The target is holo-[acyl-carrier-protein] synthase from a Limisphaerales bacterium.

Target sequence: MIVGIGIDLVETKRIQKILERRGERFLYRICRPSEIRQGITAPLAHAQHVAGRVAAKEAIAKALGTGIIGTSVKWQDIEVTTLTTGQPKVTLHGQAAKIAHENDVAKIHISISHLKDYTIAVAIAEKT

Starting nanobody, numbered sequentially along the chain: EVQLVESGGGLVQAGGSLRLSCVASGIGASVDAMAWYRQPPGNERDWVATIIDDEIDYADSVKGRFTVSRDNAKNTLYLQMNSLEPEDTATYYCWDYKNRIWGQGTLVTVSS

Backbone model:
Amino acid sequence: MIVGIGIDLVETKRIQKILERRGERFLYRICRPSEIRQGITAPLAHAQHVAGRVAAKEAIAKALGTGIIGTSVKWQDIEVTTLTTGQPKVTLHGQAAKIAHENDVAKIHISISHLKDYTIAVAIAEKT
Amino acid sequence: EVQLVESGGGLVQAGGSLRLSCVASGIGASVDAMAWYRQPPGNERDWVATIIDDEIDYADSVKGRFTVSRDNAKNTLYLQMNSLEPEDTATYYCWDYKNRIWGQGTLVTVSS
Repeated sequence: MIVGIGIDLVETKRIQKILERRGERFLYRICRPSEIRQGITAPLAHAQHVAGRVAAKEAIAKALGTGIIGTSVKWQDIEVTTLTTGQPKVTLHGQAAKIAHENDVAKIHISISHLKDYTIAVAIAEKT
Repeated sequence: EVQLVESGGGLVQAGGSLRLSCVASGIGASVDAMAWYRQPPGNERDWVATIIDDEIDYADSVKGRFTVSRDNAKNTLYLQMNSLEPEDTATYYCWDYKNRIWGQGTLVTVSS
């Protein structure tokens, strides 16, 4: 049974501007160590990676019926990693995990798509 | 290259306190953007706290009990752990965001 759906759209240029202004410290606040891909040297590819993480975490929070900014759910509570197959894997921690448990969420499905200037993420929360 | 060495772990009774240290050494070492993680036995590493410049965030499970601080002159990050409980039993790691390295870990065991 689907108990929630979330979608988020992130403009790559907005992420690029934030990275230019705040540097890598923005990335450190959003991502766990496991979510930081090594070897991305091109600024656009880096911004797209960061945009993917932002969009995914926002979509997941929305699917849980909450948000991140202005709530007790932290960016670090929603971990999005990449399996060897290339598929994203969602792991919830802290307050996000508590909300998921309280709502009987058994699985979160996530899909992330990149266009030239945008990244979109869709999350579906599924009950047992 | 930068190295991180945690220390201060040990066996402690429930309700007790410990102070962990993470010393950063090597060329380019700093403690400006750091995190504490812990790995309970048989589980994945779990986020404890992040300190980036003047901004500190804590996991809900440790807020009010744990305090992060640092001494920039010594390139040392601290984790003061109070009111320890058995579920705090874990290997504690520091993470350096700038250099993207982990420390070796220090074991904390909280007995009931």

All structures and outcomes here are computed predictions, untested by experiment.

## Trial 1: D53W+Y97R

The binder's D53, in CDR2, forms a salt bridge with target R25, while Y97, in CDR3, rests against target Y28 and I36. Does predicted binding go down after D53W+Y97R?

Yes, sharply, and no reliable binding pose emerges. Losing a salt bridge could be responsible, as could adding positive charge near an arginine-rich surface, but the effects cannot be separated.

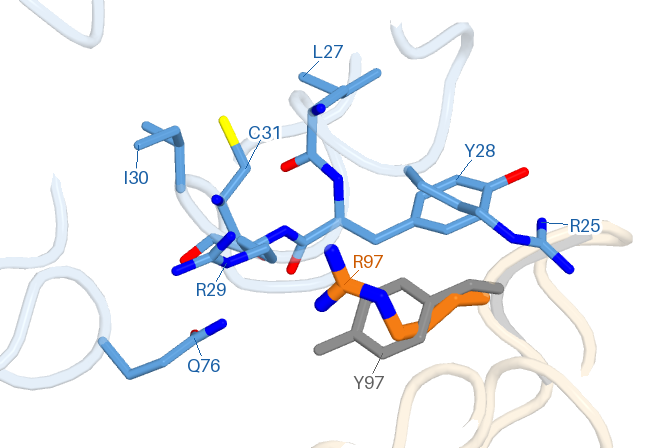
Y97R overlaid on the parent's pose, with the old side chain gray, the new one orange, and target residues including R25, Y28 and R29 blue. These views use one predicted model apiece and draw its polar contacts as dashes; the discussion ignores those that don't recur across predictions.

## Trial 2: D53W+W95V

The binder's D53 pairs with target R25, and W95, in CDR3, lies against target P33. Does D53W+W95V retain, exceed or fall short of the predicted binding of the parent, the best design so far?

It falls far short, with no dependable pose. Aromatic rings stack well on proline, so valine may give up a useful contact, though D53W could also explain the loss.

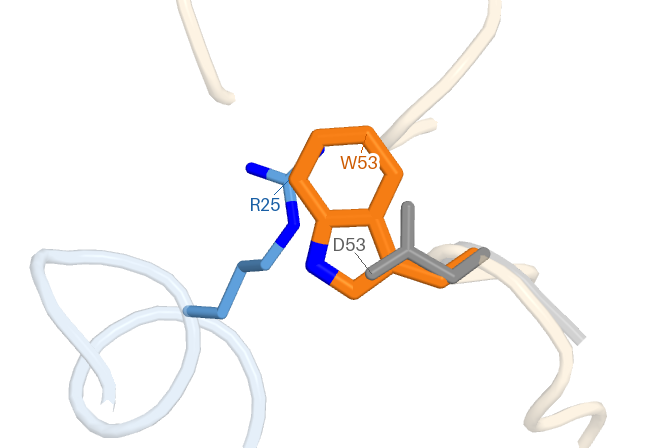
D53W overlaid on the parent's pose, beside target R25.

## Trial 3: R100S

In CDR3, R100 makes a salt bridge with target E24. What happens to predicted binding with R100S?

It is roughly unchanged, so the parent stays. S100 hydrogen-bonds to target Q38, and binder Y97 gains a hydrogen bond to the backbone of target C31. The salt bridge seems dispensable, or these bonds make up for it.

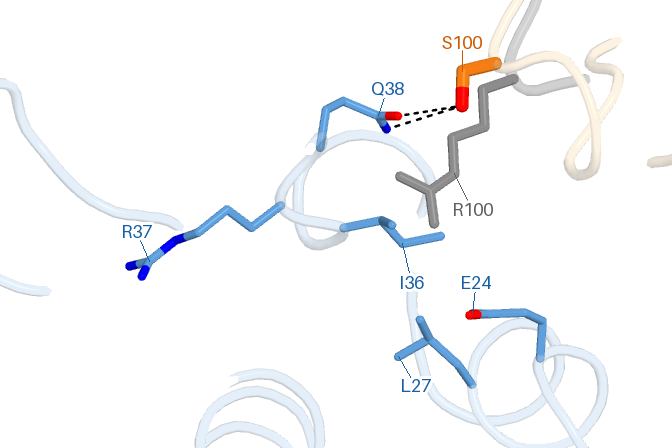
R100S with target E24, I36 and Q38.

## Trial 4: K98I

K98, in CDR3, sits near another positive charge, target R25. Is the K98I variant predicted to bind worse?

Yes, far worse. Removing a repulsion might seem helpful, yet the variant has no trustworthy pose, and the contacts do not explain why.

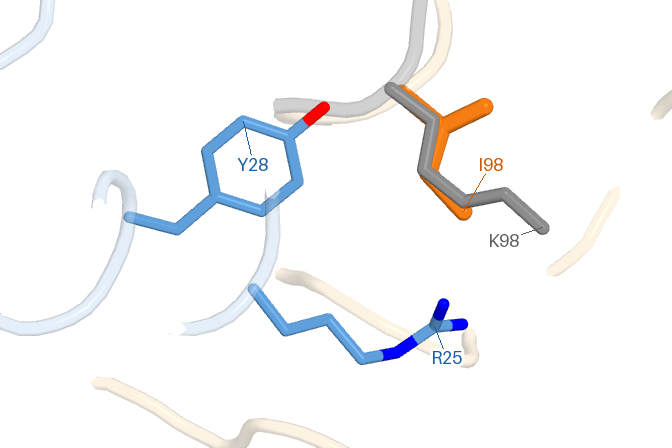
K98I near target R25 and Y28.

## Trial 5: R100Y

The binder's R100, which pairs with target E24, now becomes aromatic. Does predicted binding drop after R100Y?

Yes, steeply, and the binder cannot be placed with confidence. Since serine is tolerated here, tyrosine's bulk is a likelier cause than the missing charge.

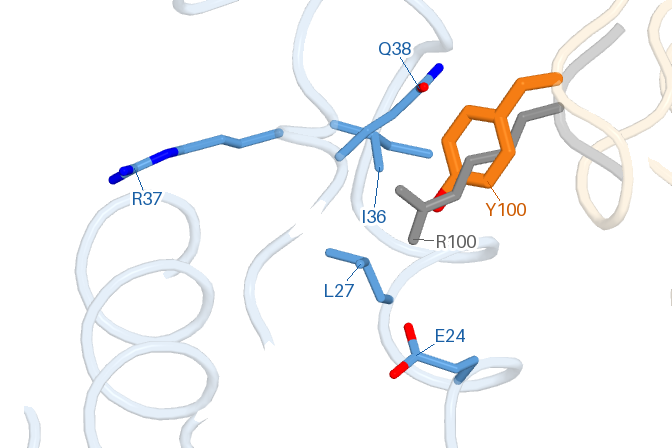
R100Y with target E24, I36 and Q38.

## Trial 6: K98W

Tryptophan replaces the binder's K98, next to target R25. Does K98W match, beat or trail the parent's predicted binding?

It trails by a wide margin, without a convincing pose. Two differently shaped hydrophobic residues fail here, suggesting that the loop needs lysine's polarity or flexibility.

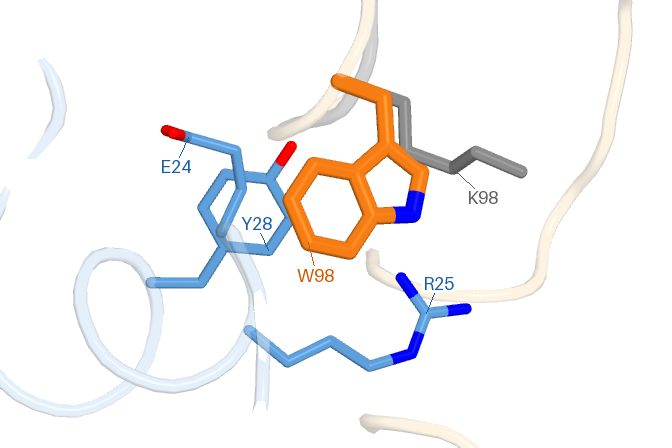
K98W overlaid on the parent's pose, near target E24, R25 and Y28.

## Trial 7: Y97L

The ring of binder Y97 contacts target Y28 and I36. What does Y97L do to predicted binding?

It weakens it greatly, leaving the pose uncertain. Leucine is hydrophobic but lacks a flat aromatic face, which this patch appears to need.

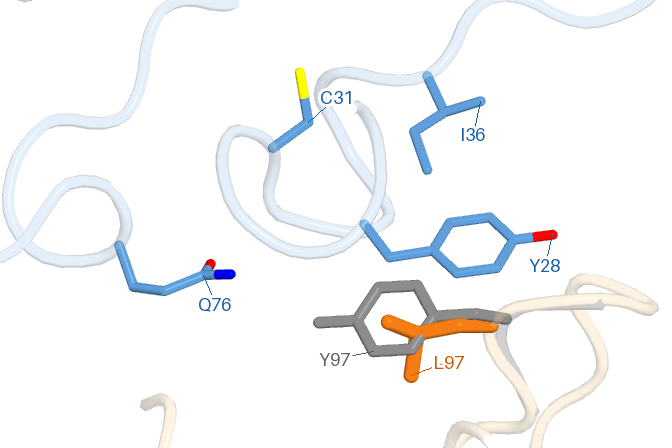
Y97L overlaid on the parent's pose, with target Y28, C31 and I36.

## Trial 8: I52V+Y97W

I52, in CDR2, touches target R25, Y28 and R29, while binder Y97 meets target Y28 and I36. Is I52V+Y97W expected to bind worse?

No, better, and it becomes the parent. V52 keeps target R25 and R29 but lets go of Y28. W97 spreads across target Y28, C31, R32, P33 and I36. The broader ring may help, but neither substitution can be credited alone.

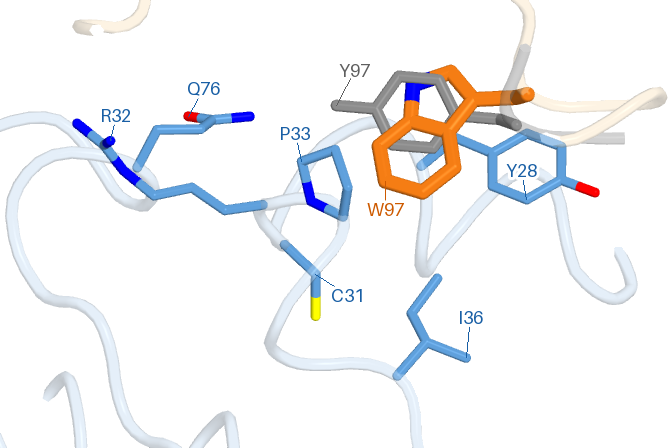
Y97W against target Y28, C31, R32, P33 and I36.

## Trial 9: E55L

E55, in CDR2, forms salt bridges with target R22 and R29. Does predicted binding go down after E55L?

Yes, it does. L55 settles against target Y28 and the binder shifts, separating its D46 from target R32 and its W47 from target K74. The acid probably helps hold the binder in register.

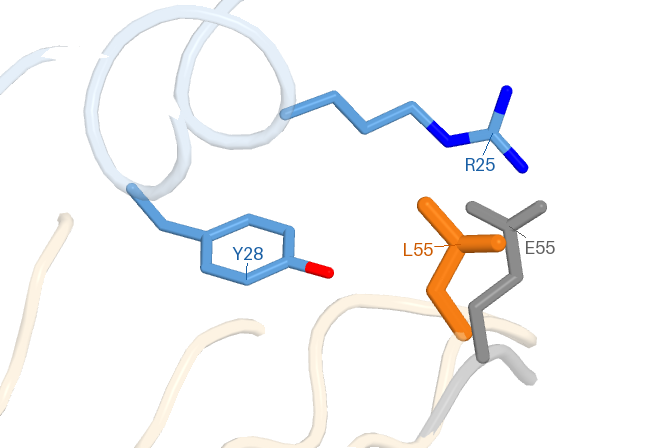
E55L near target R25 and Y28, with the parent overlaid on the new pose.

## Trial 10: D32S

D32, in CDR1, only grazes target R25 in this parent. Does D32S retain, exceed or fall short of the parent's predicted binding?

It roughly retains it and is not carried forward. S32 makes no consistent contact. The pose moves, bringing binder A33 and V52 onto target E24 while breaking the bridge between binder D46 and target R32. The gains may offset the losses.

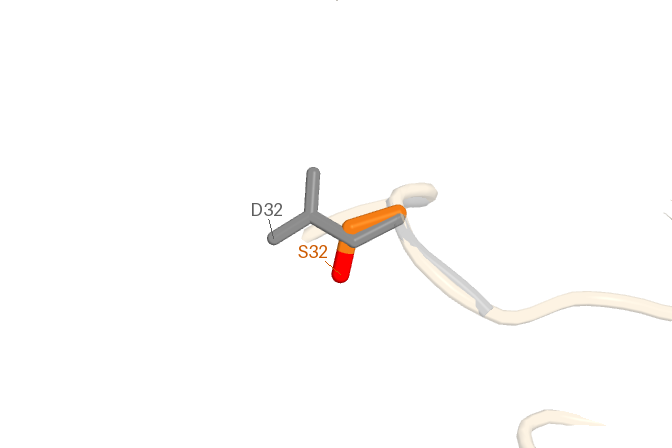
D32S with the parent overlaid on the new pose and no target residue near enough to draw.

## Trial 11: D53S+R100T

Binder D53 pairs with target R25, while binder R100 now just brushes target I36 and Q38. What happens to predicted binding with D53S+R100T?

It gets much weaker, and no credible pose remains. The lost salt bridge is a plausible cause, although the branched threonine may contribute.

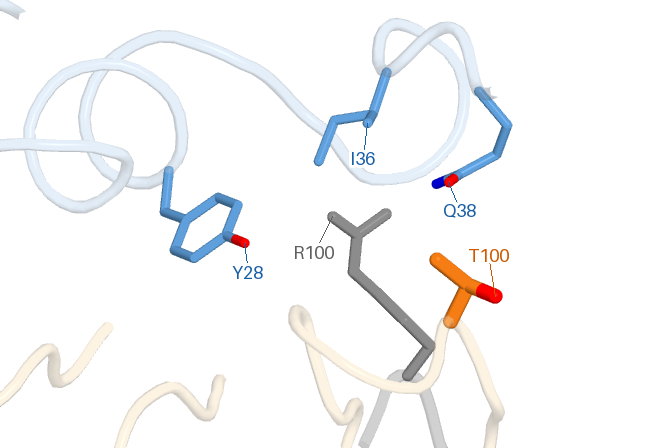
R100T with target Y28, I36 and Q38.

## Trial 12: Y58W

Y58, in CDR2, makes glancing contact with target K74. Is Y58W predicted to bind worse?

No, better, so it joins the parent. W58 still hardly reaches target K74, but binder D32 gains a salt bridge with target R25, and binder V52 meets target Y28. The benefit may be indirect, since W58's own contacts do not explain it.

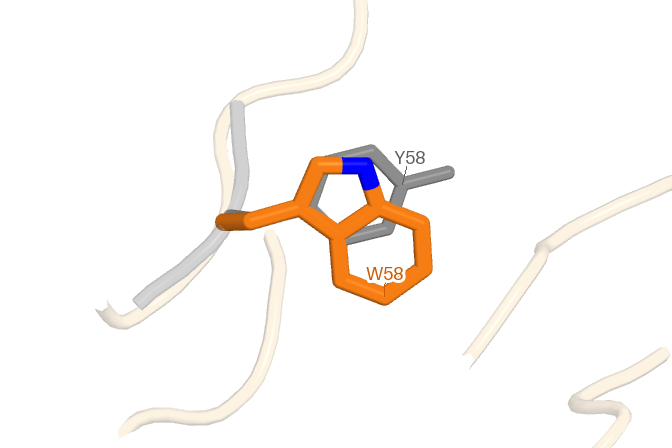
Y58W, with no target residue near enough to draw.

## Trial 13: W97F

Binder W97 covers target Y28, C31, R32, P33 and I36. Does predicted binding drop after W97F?

No, it rises, and this variant becomes the parent. F97 touches only target Y28 and I36, and binder V52 loses target Y28. A compact nonpolar ring may fit this patch more comfortably, even while touching less of it.

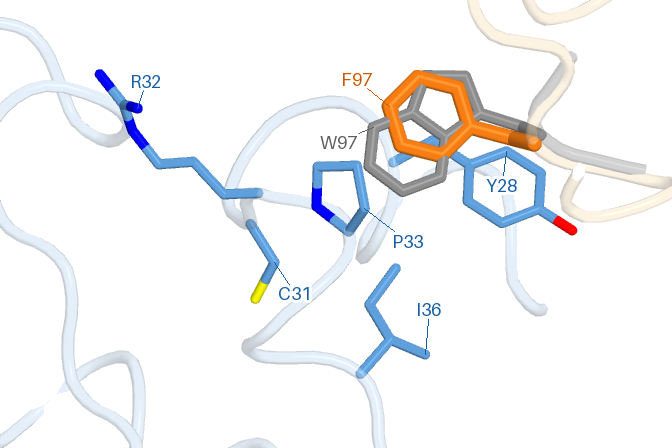
W97F beside target Y28, C31, R32, P33 and I36.

## Trial 14: E55K+F97Y

Binder E55 bridges to target R22 and R29, and binder F97 rests on target Y28 and I36. Does E55K+F97Y match, beat or trail the parent's predicted binding?

It trails badly. Y97 keeps the packing and adds hydrogen bonds to the backbone of target Y28 and C31. However, K55 puts a positive charge against target R29, and binder D46 loses its bridge to target R32. Repulsion is the likelier culprit, though neither substitution is isolated.

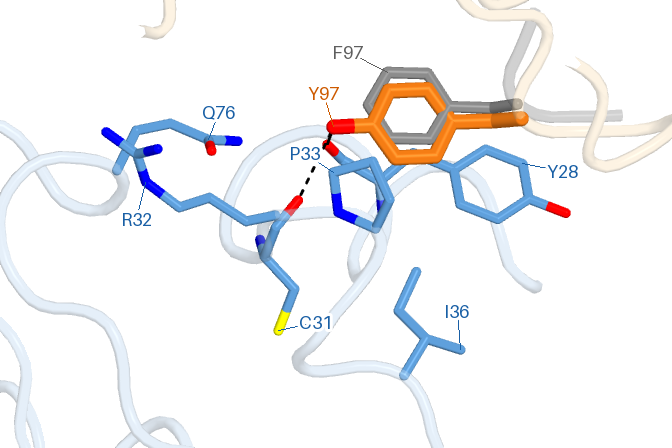
F97Y with target Y28, C31 and I36.

## Trial 15: E55D

A shorter acid replaces binder E55, the partner of target R22 and R29. What does E55D do to predicted binding?

Very little, and the parent keeps E55. D55 preserves both salt bridges and still leans on target R29. Alongside the leucine and lysine variants, this suggests that charge matters more than length here.

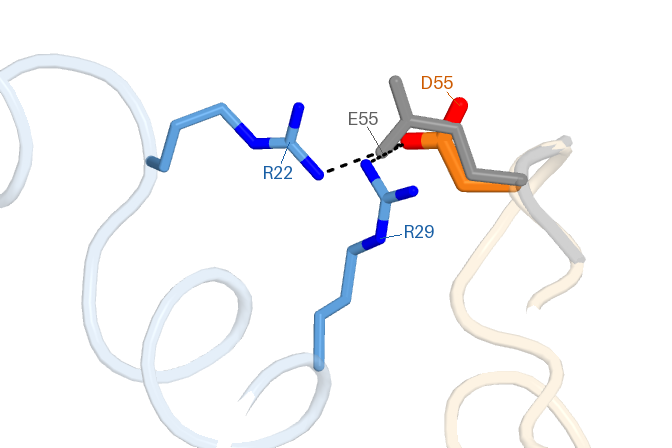
E55D with target R22 and R29.

## Trial 16: F97V

Binder F97 sits against target Y28 and I36. Is F97V expected to bind worse?

Yes, much worse, with no reliable pose. Like leucine, valine probably cannot supply the reach and flat surface of a ring.

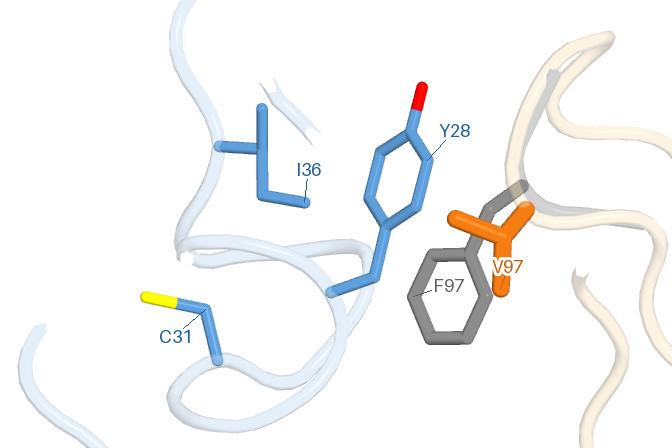
F97V overlaid on the parent's pose, with target Y28, C31 and I36.

## Trial 17: D53R

Binder D53 holds a salt bridge with target R25. Does predicted binding go down after D53R?

Yes, a long way. R53 lies against target R25, positive beside positive. New hydrogen bonds link binder Y37 to target Q76 and the backbone of binder R45 to target R32, but binder D46 and E55 lose their bridges to target R32 and R22, respectively. The charge reversal seems to disturb the wider interface.

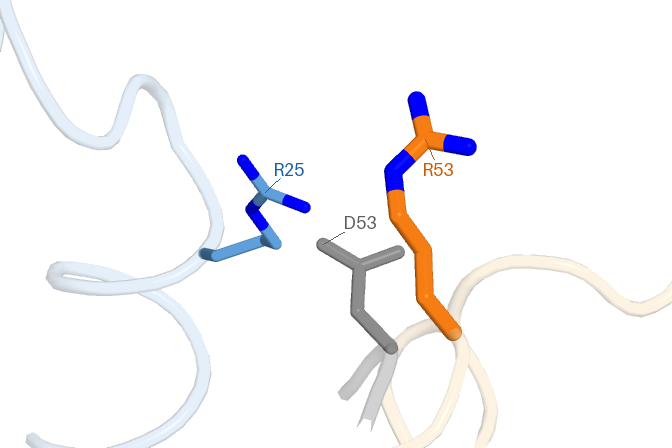
D53R beside target R25.

## Trial 18: D53W+W95L

Binder D53 pairs with target R25, and binder W95 rests on target P33. Does D53W+W95L retain, exceed or fall short of the parent's predicted binding?

It falls far short, and its placement is uncertain. The variant gives up both an acid and an aromatic ring, and either loss could be responsible.

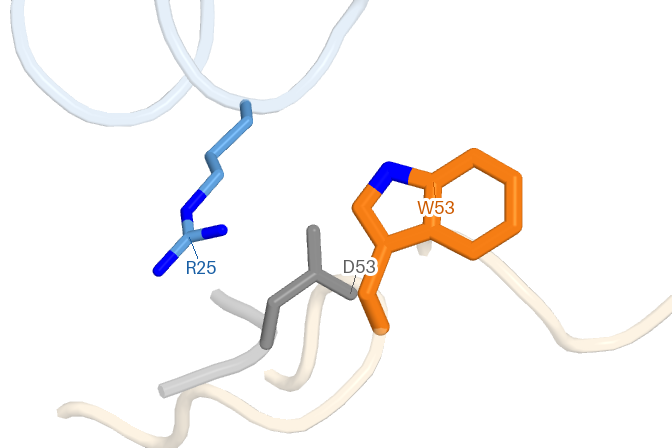
D53W beside target R25.

## What this target wants

The best design comes from trial 13. It carries I52V+Y58W+Y97F relative to the start and is predicted to bind far better, with a confidently modelled interface.

Final sequence: EVQLVESGGGLVQAGGSLRLSCVASGIGASVDAMAWYRQPPGNERDWVATIVDDEIDWADSVKGRFTVSRDNAKNTLYLQMNSLEPEDTATYYCWDFKNRIWGQGTLVTVSS

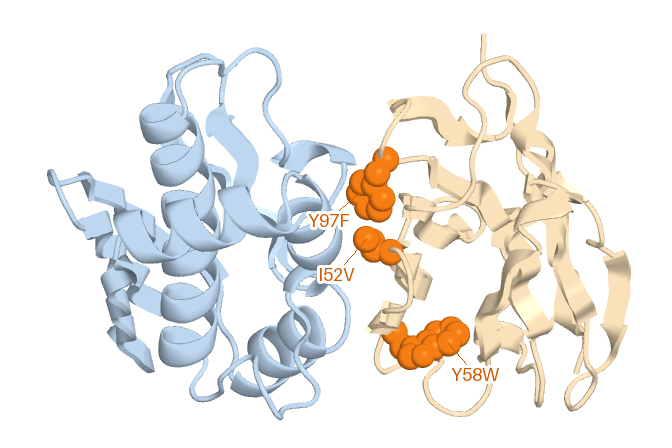
The final complex, with the target pale blue, the binder pale orange and side chains that differ from the start as orange spheres.

The predictions favor acidic CDR2 residues facing the target's arginines. Binder D53 pairs with target R25, either acid at binder position 55 serves target R22 and R29, and binder D57 also bridges to target R29.

They also favor an aromatic ring at binder position 97 against target Y28 and I36, with phenylalanine ahead of tryptophan. Tryptophan beats tyrosine at binder position 58, and valine is compatible at 52. The binder's Y37, W95 and W102 surround target P33, its D46 pairs with target R32, and its W47 meets target K74 and Q76, though no trial isolates their contributions.

On the binder, the predictions argue against removing or reversing the charges at 53 and 55, placing aliphatic residues at 97, making K98 hydrophobic or putting tyrosine at 100. Serine is tolerated at 32 and 100, but brings no predicted gain.